# Reading an antibody interface with N-carbamoyl-L-amino acid hydrolase

The target, a segment of a gammaproteobacterial N-carbamoyl-L-amino acid hydrolase: MVEAINGARRLNCRFTGEAGHAGTVPMLHRKDALAAAAEWMVQVENLTRQRGGNLVATVGTLRCAPGAVNVIPGEVQLTLDIRARRMRR

The starting antibody Fv, with its heavy-chain and light-chain variable domains: VH: EVQLVESGGNLVQPGGSLRLSCEVSGFSLSNLPLSWVRQAPGQGLEWLSIINPSGATVYAESVKDRFTISRPDSKNTLYLQMNSLRAEDTGTYFCARPRSFLLLSFDVWGQGTTVTVSS VL: DIQMTQSPSSLSASVGDRVTITCQASQDVFFGVNWYQQKPGKAPKLLIYGTSNLHTGVSSKFSGSGSGTHFTLTISSLQPEDIATYYCQQSLLPYTSFGGGTKVEIK

This is the structural model for those sequences.
């Protein structure tokens, strides 16, 4: 059996925020790039499941800058792969 | 009633800078994303940038190094700072509200403000 | 980026005619296409979102359909108030893009 690759679409998305100290920046003043990316990814998951059928969507990579435990992320880069799967025989 | 009103369009020279404003009424900026879309004279629409409630931004590749979208915490105003302006930046600039941060279905628009870049 | 190609670029039709506008995407559009109406000197107005969903307050004479790379907007009975330019849009962030527009006139 041969698995065919159909119209895959791959996206690169860059979310820009403002890095800051996690313990001192009030929530109302934050520009959190990772929080925004998370909202976006949840919406992708939900919309893909709602469409159903053979549609699949995957965020396969995500990089968070600066990537420190005590720093609000100032930038997130991620990839999205969207495709319609073909059934195997 | 939800309204978006743009201002700040002007005549500028190539290489110059301009800041556009969008006044928001009828809803809070803290709850909704907002976007800039432009239209060159006699031509179609081009999406430029979006800012979501968390303050994070996304830009079209054509403007990412020259334009900055911002939303000061204390105002119901969205800004677009445009630097290194070129003749092809000439057009009408609209502030628009998308229905979501994922799918940009713009259900509220301002009337637009006109930017002309020429010597 | 996905290129959205509309056809025709302009058309002229009689009052009461059924009008169909098409939009072709350069790649598959998995989450649908939006349609906007723009009258001269005015901002665009959302008509259809997600390919076939009528936006609140929009007349049911407008309908949308399509899948994959081919999408259509239909005006069931053209009236003078429908003179405008119509735009399709692929709406997925970050690669949202609009078609070049279709100008609709009455002969």
């Amino acid at each position: 059996m041969v698995e065919a690759i159909n119209g895959a679409r791959r996206l690169n998305c860059r979310f820009t925020g403002e890095a800051g100290h996690a313990g001192t920046v009030p929530m109302l003043h934050r520009k959190d790039a990772l929080a925004a990316a998370a909202e976006w990814m949840v919406q992708v998951e939900n919309l893909t499941r709602q469409r159903g059928g053979n549609l699949v969507a995957t965020v396969g990579t995500l990089r968070c800058a600066p990537g420190a435990v005590n720093v609000i992320p100032g930038e997130v880069q991620l990839t999205l792969d969207i495709r319609a799967r073909r059934m195997r025989r | 009633e939800v309204q978006l009103v743009e201002s700040g369009g002007n005549l500028v020279q190539p290489g110059g800078s301009l800041r556009l404003s969008c006044e928001v009424s009828g809803f809070s900026l803290s709850n909704l994303p907002l976007s800039w879309v432009r239209q060159a004279p006699g031509q179609g629409l081009e999406w430029l940038s979006i800012i979501n409630p968390s303050g994070a931004t996304v830009y079209a590749e054509s403007v990412k190094d020259r334009f900055t979208i911002s939303r000061p915490d204390s105002k119901n105003t969205l800004y677009l700072q445009m630097n290194s302006l070129r003749a092809e930046d000439t057009g009408t600039y609209f502030c628009a509200r998308p229905r979501s941060f994922l799918l940009l279905s713009f259900d509220v628009w301002g009337q637009g403000t006109t930017v002309t870049v020429s010597s | 980026d996905i290129q959205m190609t509309q056809s025709p670029s302009s058309l002229s039709a009689s009052v009461g005619d059924r009008v169909t506008i098409t939009c072709q995407a350069s790649q598959d559009v998995f989450f649908g296409v939006n349609w906007y109406q723009q009258k001269p000197g005015k901002a665009p107005k959302l008509l259809i979102y997600g390919t076939s969903n009528l936006h609140t307050g929009v007349s049911s004479k407008f309908s949308g359909s399509g899948s994959g790379t081919h999408f259509t907007l239909t005006i069931s009975s053209l009236q003078p108030e429908d003179i405008a330019t119509y735009y399709c849009q692929q709406s997925l962030l970050p690669y949202t893009s609009f078609g070049g527009g279709t100008k609709v006139e009455i002969k």

The site spans a helical face of the target, including Ala36, Glu39, Trp40, Gln43, Leu47 and Arg51, and strands bearing Arg9, Leu11 through Thr16, Leu55 and Ile82. A loop containing Asp32 borders it. Numbering is sequential along each chain and follows no antibody scheme.

All structures and outcomes here are computed, not measured. Each candidate carries one or more swaps and is compared with the parent sequence, the best design up to that point.

## 1. Light-chain Leu93→Ile

Would Leu93→Ile be a gain or a loss for binding? A predicted loss. Both side chains lie against the target's Trp40 from CDR-L3, but light-chain Tyr95 loses its packing on the target's Leu11. Isoleucine branches nearer the backbone, which may unsettle the loop.

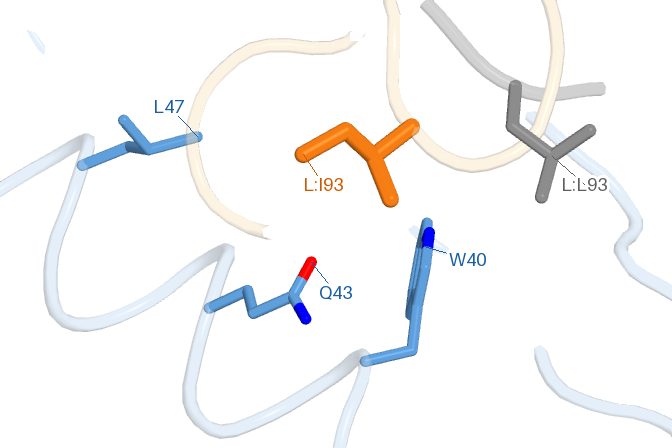
Light-chain Leu93→Ile near the target's Trp40, Gln43 and Leu47, with the old side chain gray, the new one orange and target residues blue. Dashes in these pictures mark polar contacts in a single prediction; some don't hold up in repeat predictions, and the text doesn't count them.

## 2. Light-chain Gly32→Gln

Imagine changing only Gly32→Gln in CDR-L1. How would affinity compare? It is predicted to be much lower. Glycine just grazes the target's Arg51, and with glutamine the complex cannot be modelled reliably. The loop may need glycine's small size or backbone freedom.

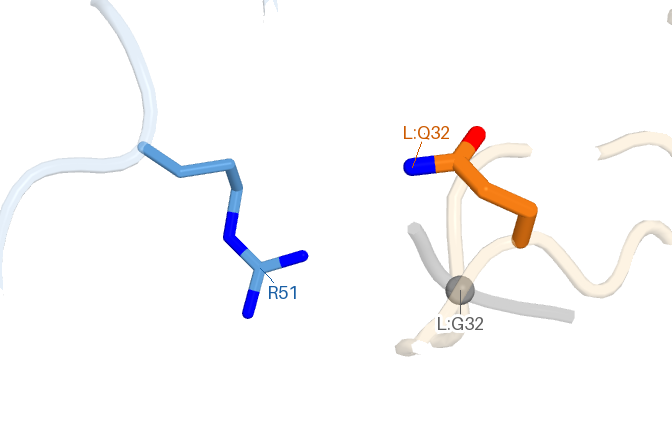
Light-chain Gly32→Gln beside the target's Arg51.

## 3. Light-chain Phe30→Ile

With Phe30→Ile, would the antibody hold on more firmly? No, less firmly, by prediction. This CDR-L1 ring rests against the target's Arg9, Leu55, Ile82 and Arg83. Isoleucine keeps the backbone hydrogen bond to Arg51 and most of that packing, but trades Arg83 for Ile5. A broad ring probably covers this patch better.

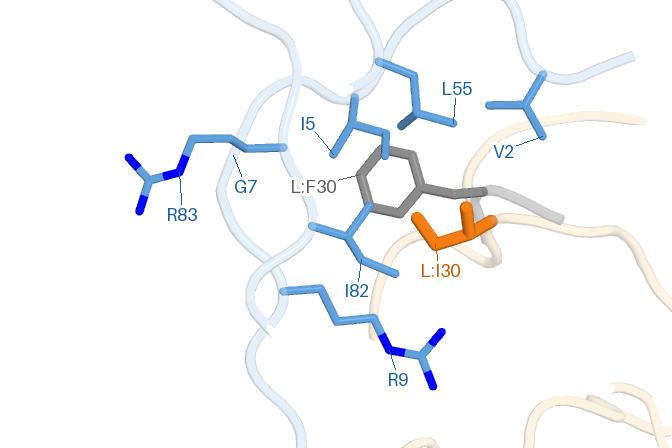
Light-chain Phe30→Ile among the target's Ile5, Arg9, Leu55, Ile82 and Arg83.

## 4. Light-chain Phe30→Tyr, Gly32→Lys and Leu93→Pro

Is the candidate with Phe30→Tyr, Gly32→Lys and Leu93→Pro a better binder? No, it is predicted to be far poorer. No dependable binding arrangement emerges, so the new contacts are unknown. Replacing Gly32 again is a plausible cause, but the three swaps cannot be separated.

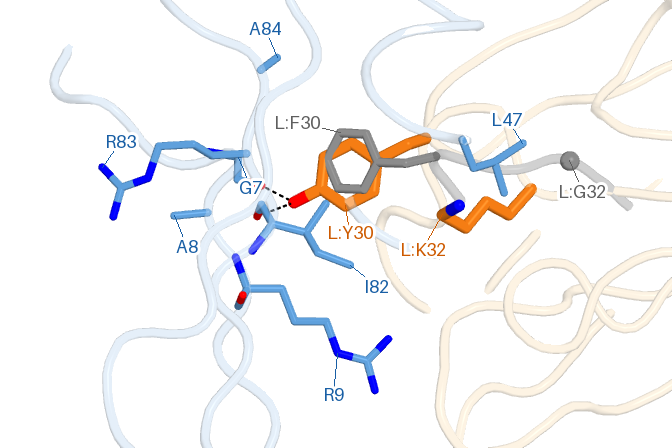
Light-chain Phe30→Tyr and Gly32→Lys with the target's Arg9, Leu47, Ile82 and Arg83.

## 5. Heavy-chain Asn52→Phe

Is Asn52→Phe positive, negative or null for affinity? Positive, the prediction says. In CDR-H2, asparagine hardly reaches the target's Ala36 and Glu39, whereas phenylalanine settles against Phe15 and Ala36, probably covering nonpolar surface well. Heavy-chain Ser54 and Ala56 gain contacts too, while heavy-chain Phe101 leaves the target's Phe15, Ala36 and Trp40 for Gln43. The swap joins the parent sequence.

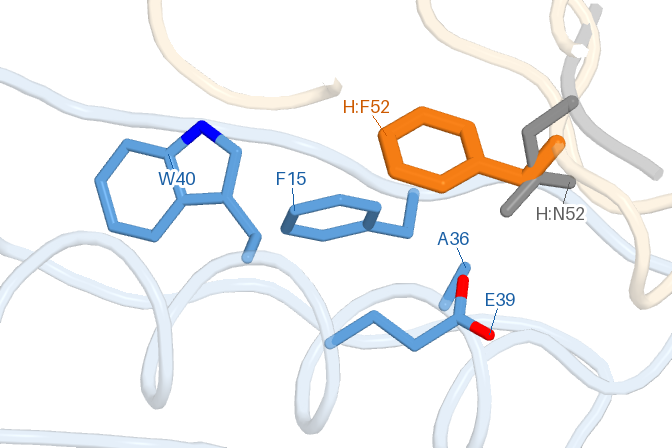
Heavy-chain Asn52→Phe near the target's Phe15, Ala36, Glu39 and Trp40.

## 6. Heavy-chain Gly55→Ala and Ser100→Pro, light-chain Phe30→Arg

Do Gly55→Ala, Ser100→Pro and Phe30→Arg together reduce affinity? Yes, predicted affinity falls sharply. Heavy-chain Ala55 gains packing on the target's Lys31 and Pro100 remains peripheral, but nearby Leu102 in CDR-H3 loses its packing on the target's Trp40 and Gln43. Light-chain Arg30 gives up the target's Ala84 and puts positive charge beside Arg83. Either disturbance could contribute.

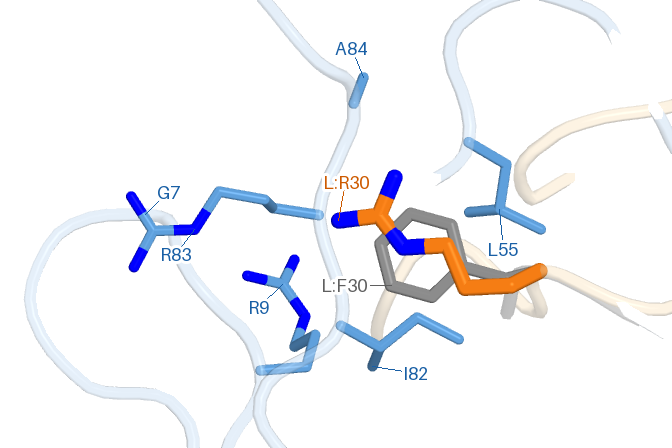
Light-chain Phe30→Arg among the target's Arg9, Leu55, Ile82, Arg83 and Ala84.

## 7. Light-chain Pro94→Gln

Would Pro94→Gln in CDR-L3 be a gain or a loss? A loss is predicted. Glutamine keeps proline's contact with the target's Cys13 and adds a hydrogen bond to the Arg14 backbone. However, heavy-chain Ala56 loses the target's Ala33, and light-chain Phe31 loses Thr48. One new hydrogen bond may not repay these losses and the burial of a polar group.

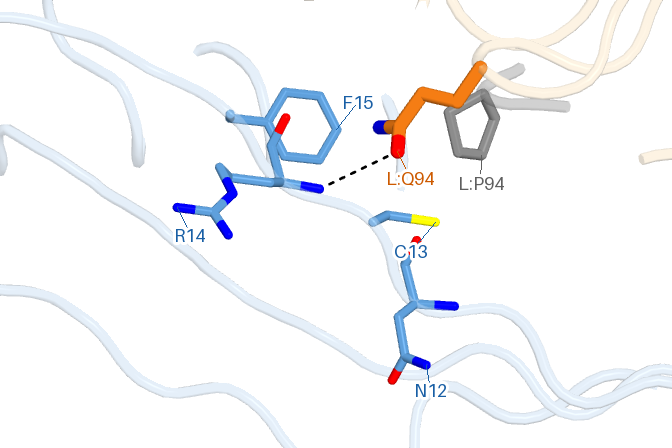
Light-chain Pro94→Gln beside the target's Asn12, Cys13, Arg14 and Phe15.

## 8. Heavy-chain Pro53→Arg

Suppose only Pro53→Arg is changed in CDR-H2. How would affinity compare? It is predicted to be higher. Proline scarcely meets the target's Glu39, while arginine lies along it and forms a salt bridge. Heavy-chain Phe52 also reaches the target's Trp40. Pairing opposite charges is the likely benefit, and Arg53 is carried forward.

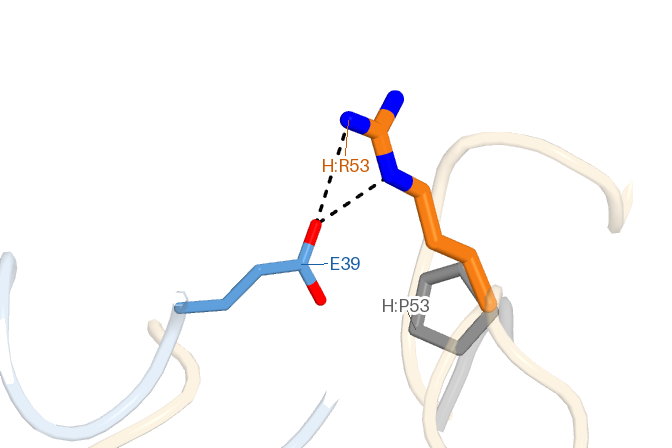
Heavy-chain Pro53→Arg beside the target's Glu39.

## 9. Heavy-chain Val58→Ala

Would Val58→Ala give a firmer hold? No, the modelled hold is much weaker. Valine in CDR-H2 fits against the target's Cys13 and Phe15, but alanine makes no lasting contact, and heavy-chain Phe52 loses the target's Trp40. A lone methyl group seems too short to reach the strand.

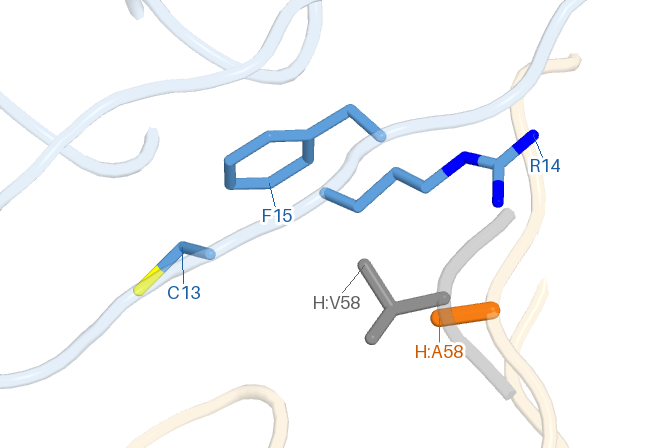
Heavy-chain Val58→Ala near the target's Cys13, Arg14 and Phe15.

## 10. Heavy-chain Thr57→Ile, light-chain Leu92→Phe and Tyr95→Lys

Do Thr57→Ile, Leu92→Phe and Tyr95→Lys make a better binder? No, a far poorer one by prediction. Heavy-chain Ile57 preserves the backbone pairing with the target's Thr16, and light-chain Phe92 adds Leu80 to its Leu11 contact. Light-chain Lys95, though, loses tyrosine's packing on Leu11 and its hydrogen bond to the Asn12 backbone. That is a likely cost, although no swap is isolated.

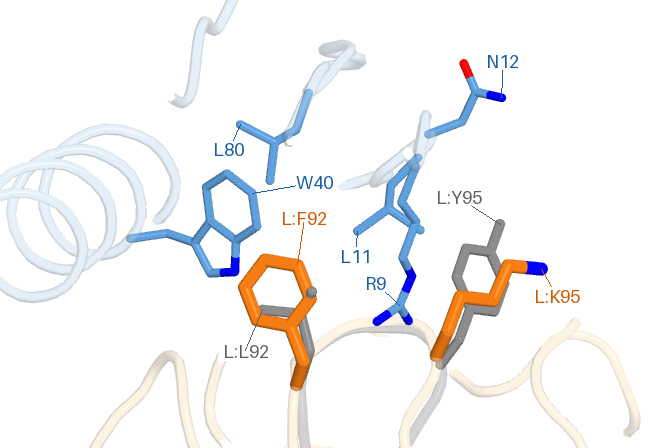
Light-chain Leu92→Phe and Tyr95→Lys near the target's Arg9, Leu11, Asn12 and Leu80.

## 11. Heavy-chain Ser54→Asp and Val58→Tyr, light-chain Pro94→Lys

How do Ser54→Asp, Val58→Tyr and Pro94→Lys rate for affinity? Strongly negative in the prediction, with no trustworthy placement on the target. Heavy-chain Ser54 hydrogen-bonds to the backbone of the target's Asp32, so aspartate could bring like charges together. Tyrosine or lysine could also crowd the target's Cys13. These explanations remain guesses.

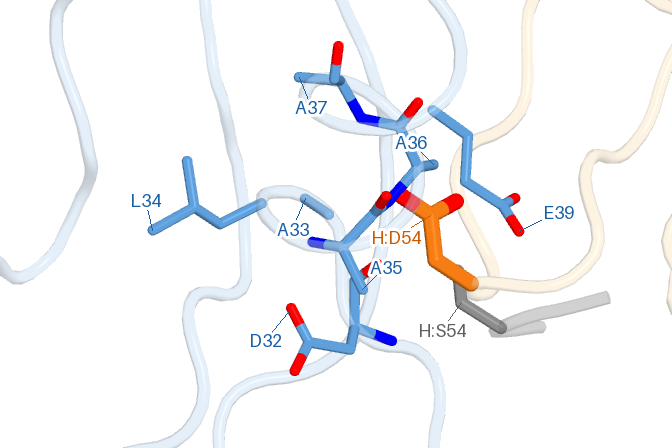
Heavy-chain Ser54→Asp, laid onto the parent sequence's pose, near the target's Asp32, Ala35, Ala36 and Glu39.

## 12. Heavy-chain Ala56→Gly, light-chain Pro94→Phe and Tyr95→His

Do Ala56→Gly, Pro94→Phe and Tyr95→His reduce affinity? No, predicted affinity rises. Light-chain Phe94 meets the target's Phe15 and Trp40, where proline touches Cys13, and His95 keeps tyrosine's Leu11 packing and Asn12 backbone bond. Heavy-chain Gly56 gives up packing on the target's Ala33, while heavy-chain Ser54 and Leu102 gain hydrogen bonds to Ala36 and Gln43. Aromatic packing may help, but credit belongs to the set, and all three enter the parent sequence.

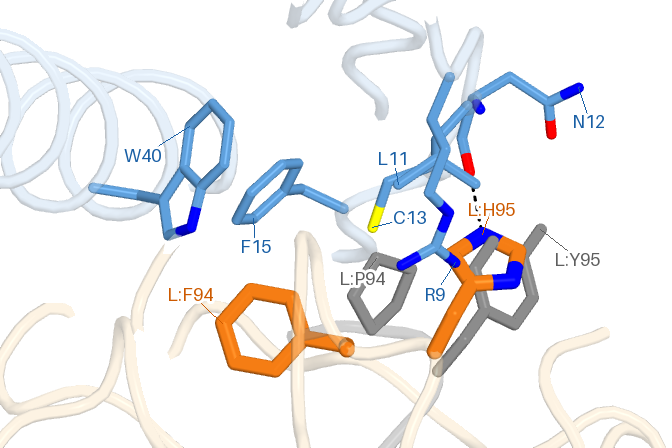
Light-chain Pro94→Phe and Tyr95→His with the target's Leu11, Asn12, Cys13, Phe15 and Trp40.

## 13. Light-chain Phe31→Lys

Would Phe31→Lys in CDR-L1 be a gain or a loss? A computed loss. Phenylalanine nestles among the target's Leu47, Leu55 and Ile82, whereas lysine offers only a backbone hydrogen bond to Arg51. Heavy-chain Arg53 also loses its salt bridge. This hydrophobic patch probably suits a ring better than a charge.

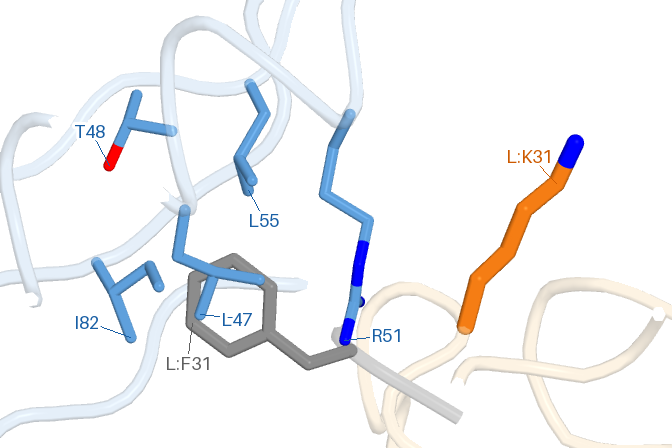
Light-chain Phe31→Lys among the target's Leu47, Arg51, Leu55 and Ile82.

## 14. Heavy-chain Phe52→Tyr, Thr57→Ala and Phe101→Ser

Picture Phe52→Tyr, Thr57→Ala and Phe101→Ser together. How would affinity compare? It is predicted to be roughly unchanged. Tyr52 retains the target's Phe15 and Ala36 and adds Glu39. Ala57 keeps backbone pairing with the target's Thr16 but loses the side-chain bond. Ser101 trades packing on the target's Trp40 and Gln43 for a hydrogen bond to Glu39, and heavy-chain Arg53's salt bridge disappears. Gains and losses may cancel, and the parent sequence stays.

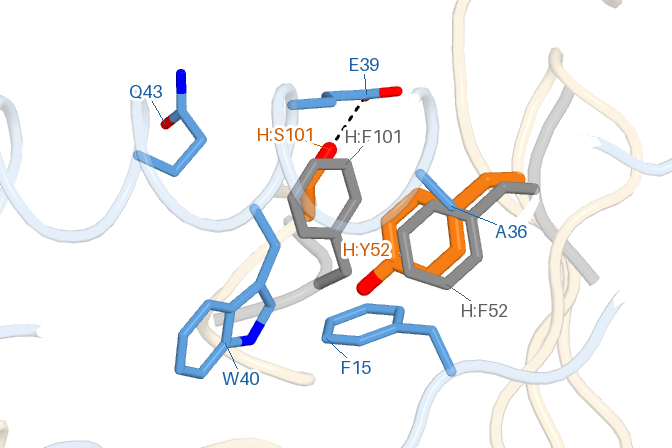
Heavy-chain Phe52→Tyr and Phe101→Ser near the target's Phe15, Ala36, Glu39, Trp40 and Gln43.

## 15. Heavy-chain Val58→Ala

In the present parent sequence, would Val58→Ala tighten the hold? No, it is predicted to loosen it. Packing on the target's Cys13 and Phe15 again vanishes, leaving a glancing contact with Arg14. The penalty is smaller than in candidate 9, perhaps because light-chain Phe94 now picks up Cys13.

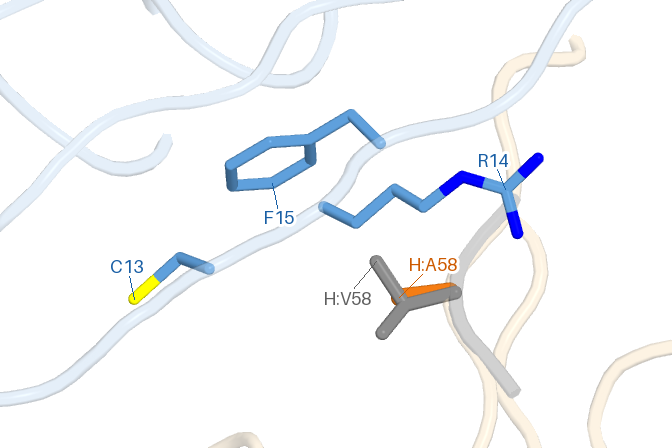
Heavy-chain Val58→Ala beside the target's Cys13, Arg14 and Phe15.

## What this target wants from a binder

The best design is candidate 12, carrying heavy-chain Asn52→Phe, Pro53→Arg and Ala56→Gly with light-chain Pro94→Phe and Tyr95→His. Its interface is modelled confidently, and its predicted binding is far better than the starting antibody's.

Its sequence: VH: EVQLVESGGNLVQPGGSLRLSCEVSGFSLSNLPLSWVRQAPGQGLEWLSIIFRSGGTVYAESVKDRFTISRPDSKNTLYLQMNSLRAEDTGTYFCARPRSFLLLSFDVWGQGTTVTVSS VL: DIQMTQSPSSLSASVGDRVTITCQASQDVFFGVNWYQQKPGKAPKLLIYGTSNLHTGVSSKFSGSGSGTHFTLTISSLQPEDIATYYCQQSLLFHTSFGGGTKVEIK

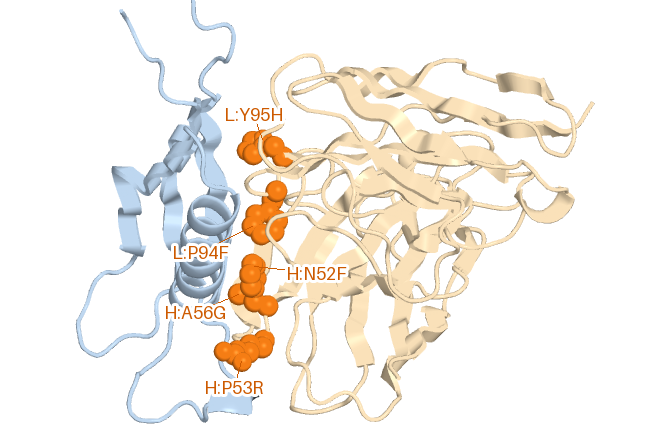
The final complex, with the target pale blue, the antibody pale orange and side chains that differ from the start as orange spheres.

On the heavy chain, the predictions favor an aromatic ring at 52 against the target's Phe15 and Ala36, arginine at 53 opposite Glu39, and valine at 58 against Cys13 and Phe15. Heavy-chain Ser54 and Thr57 bond to the target's backbone, and Leu102 covers the helix from Trp40 to Leu47, though none is tested alone.

On the light chain, they favor phenylalanines at 30 and 31 over the target's Leu55 and Ile82, glycine at 32, and leucine at 93 beside Trp40. With support only from combined swaps, they also favor phenylalanine at 94 and a ring at 95 that can hydrogen-bond to the target's Asn12 backbone.

The predictions argue against enlarging light-chain Gly32, trimming heavy-chain Val58, or putting charged or polar side chains on hydrophobic patches, even when a new hydrogen bond results.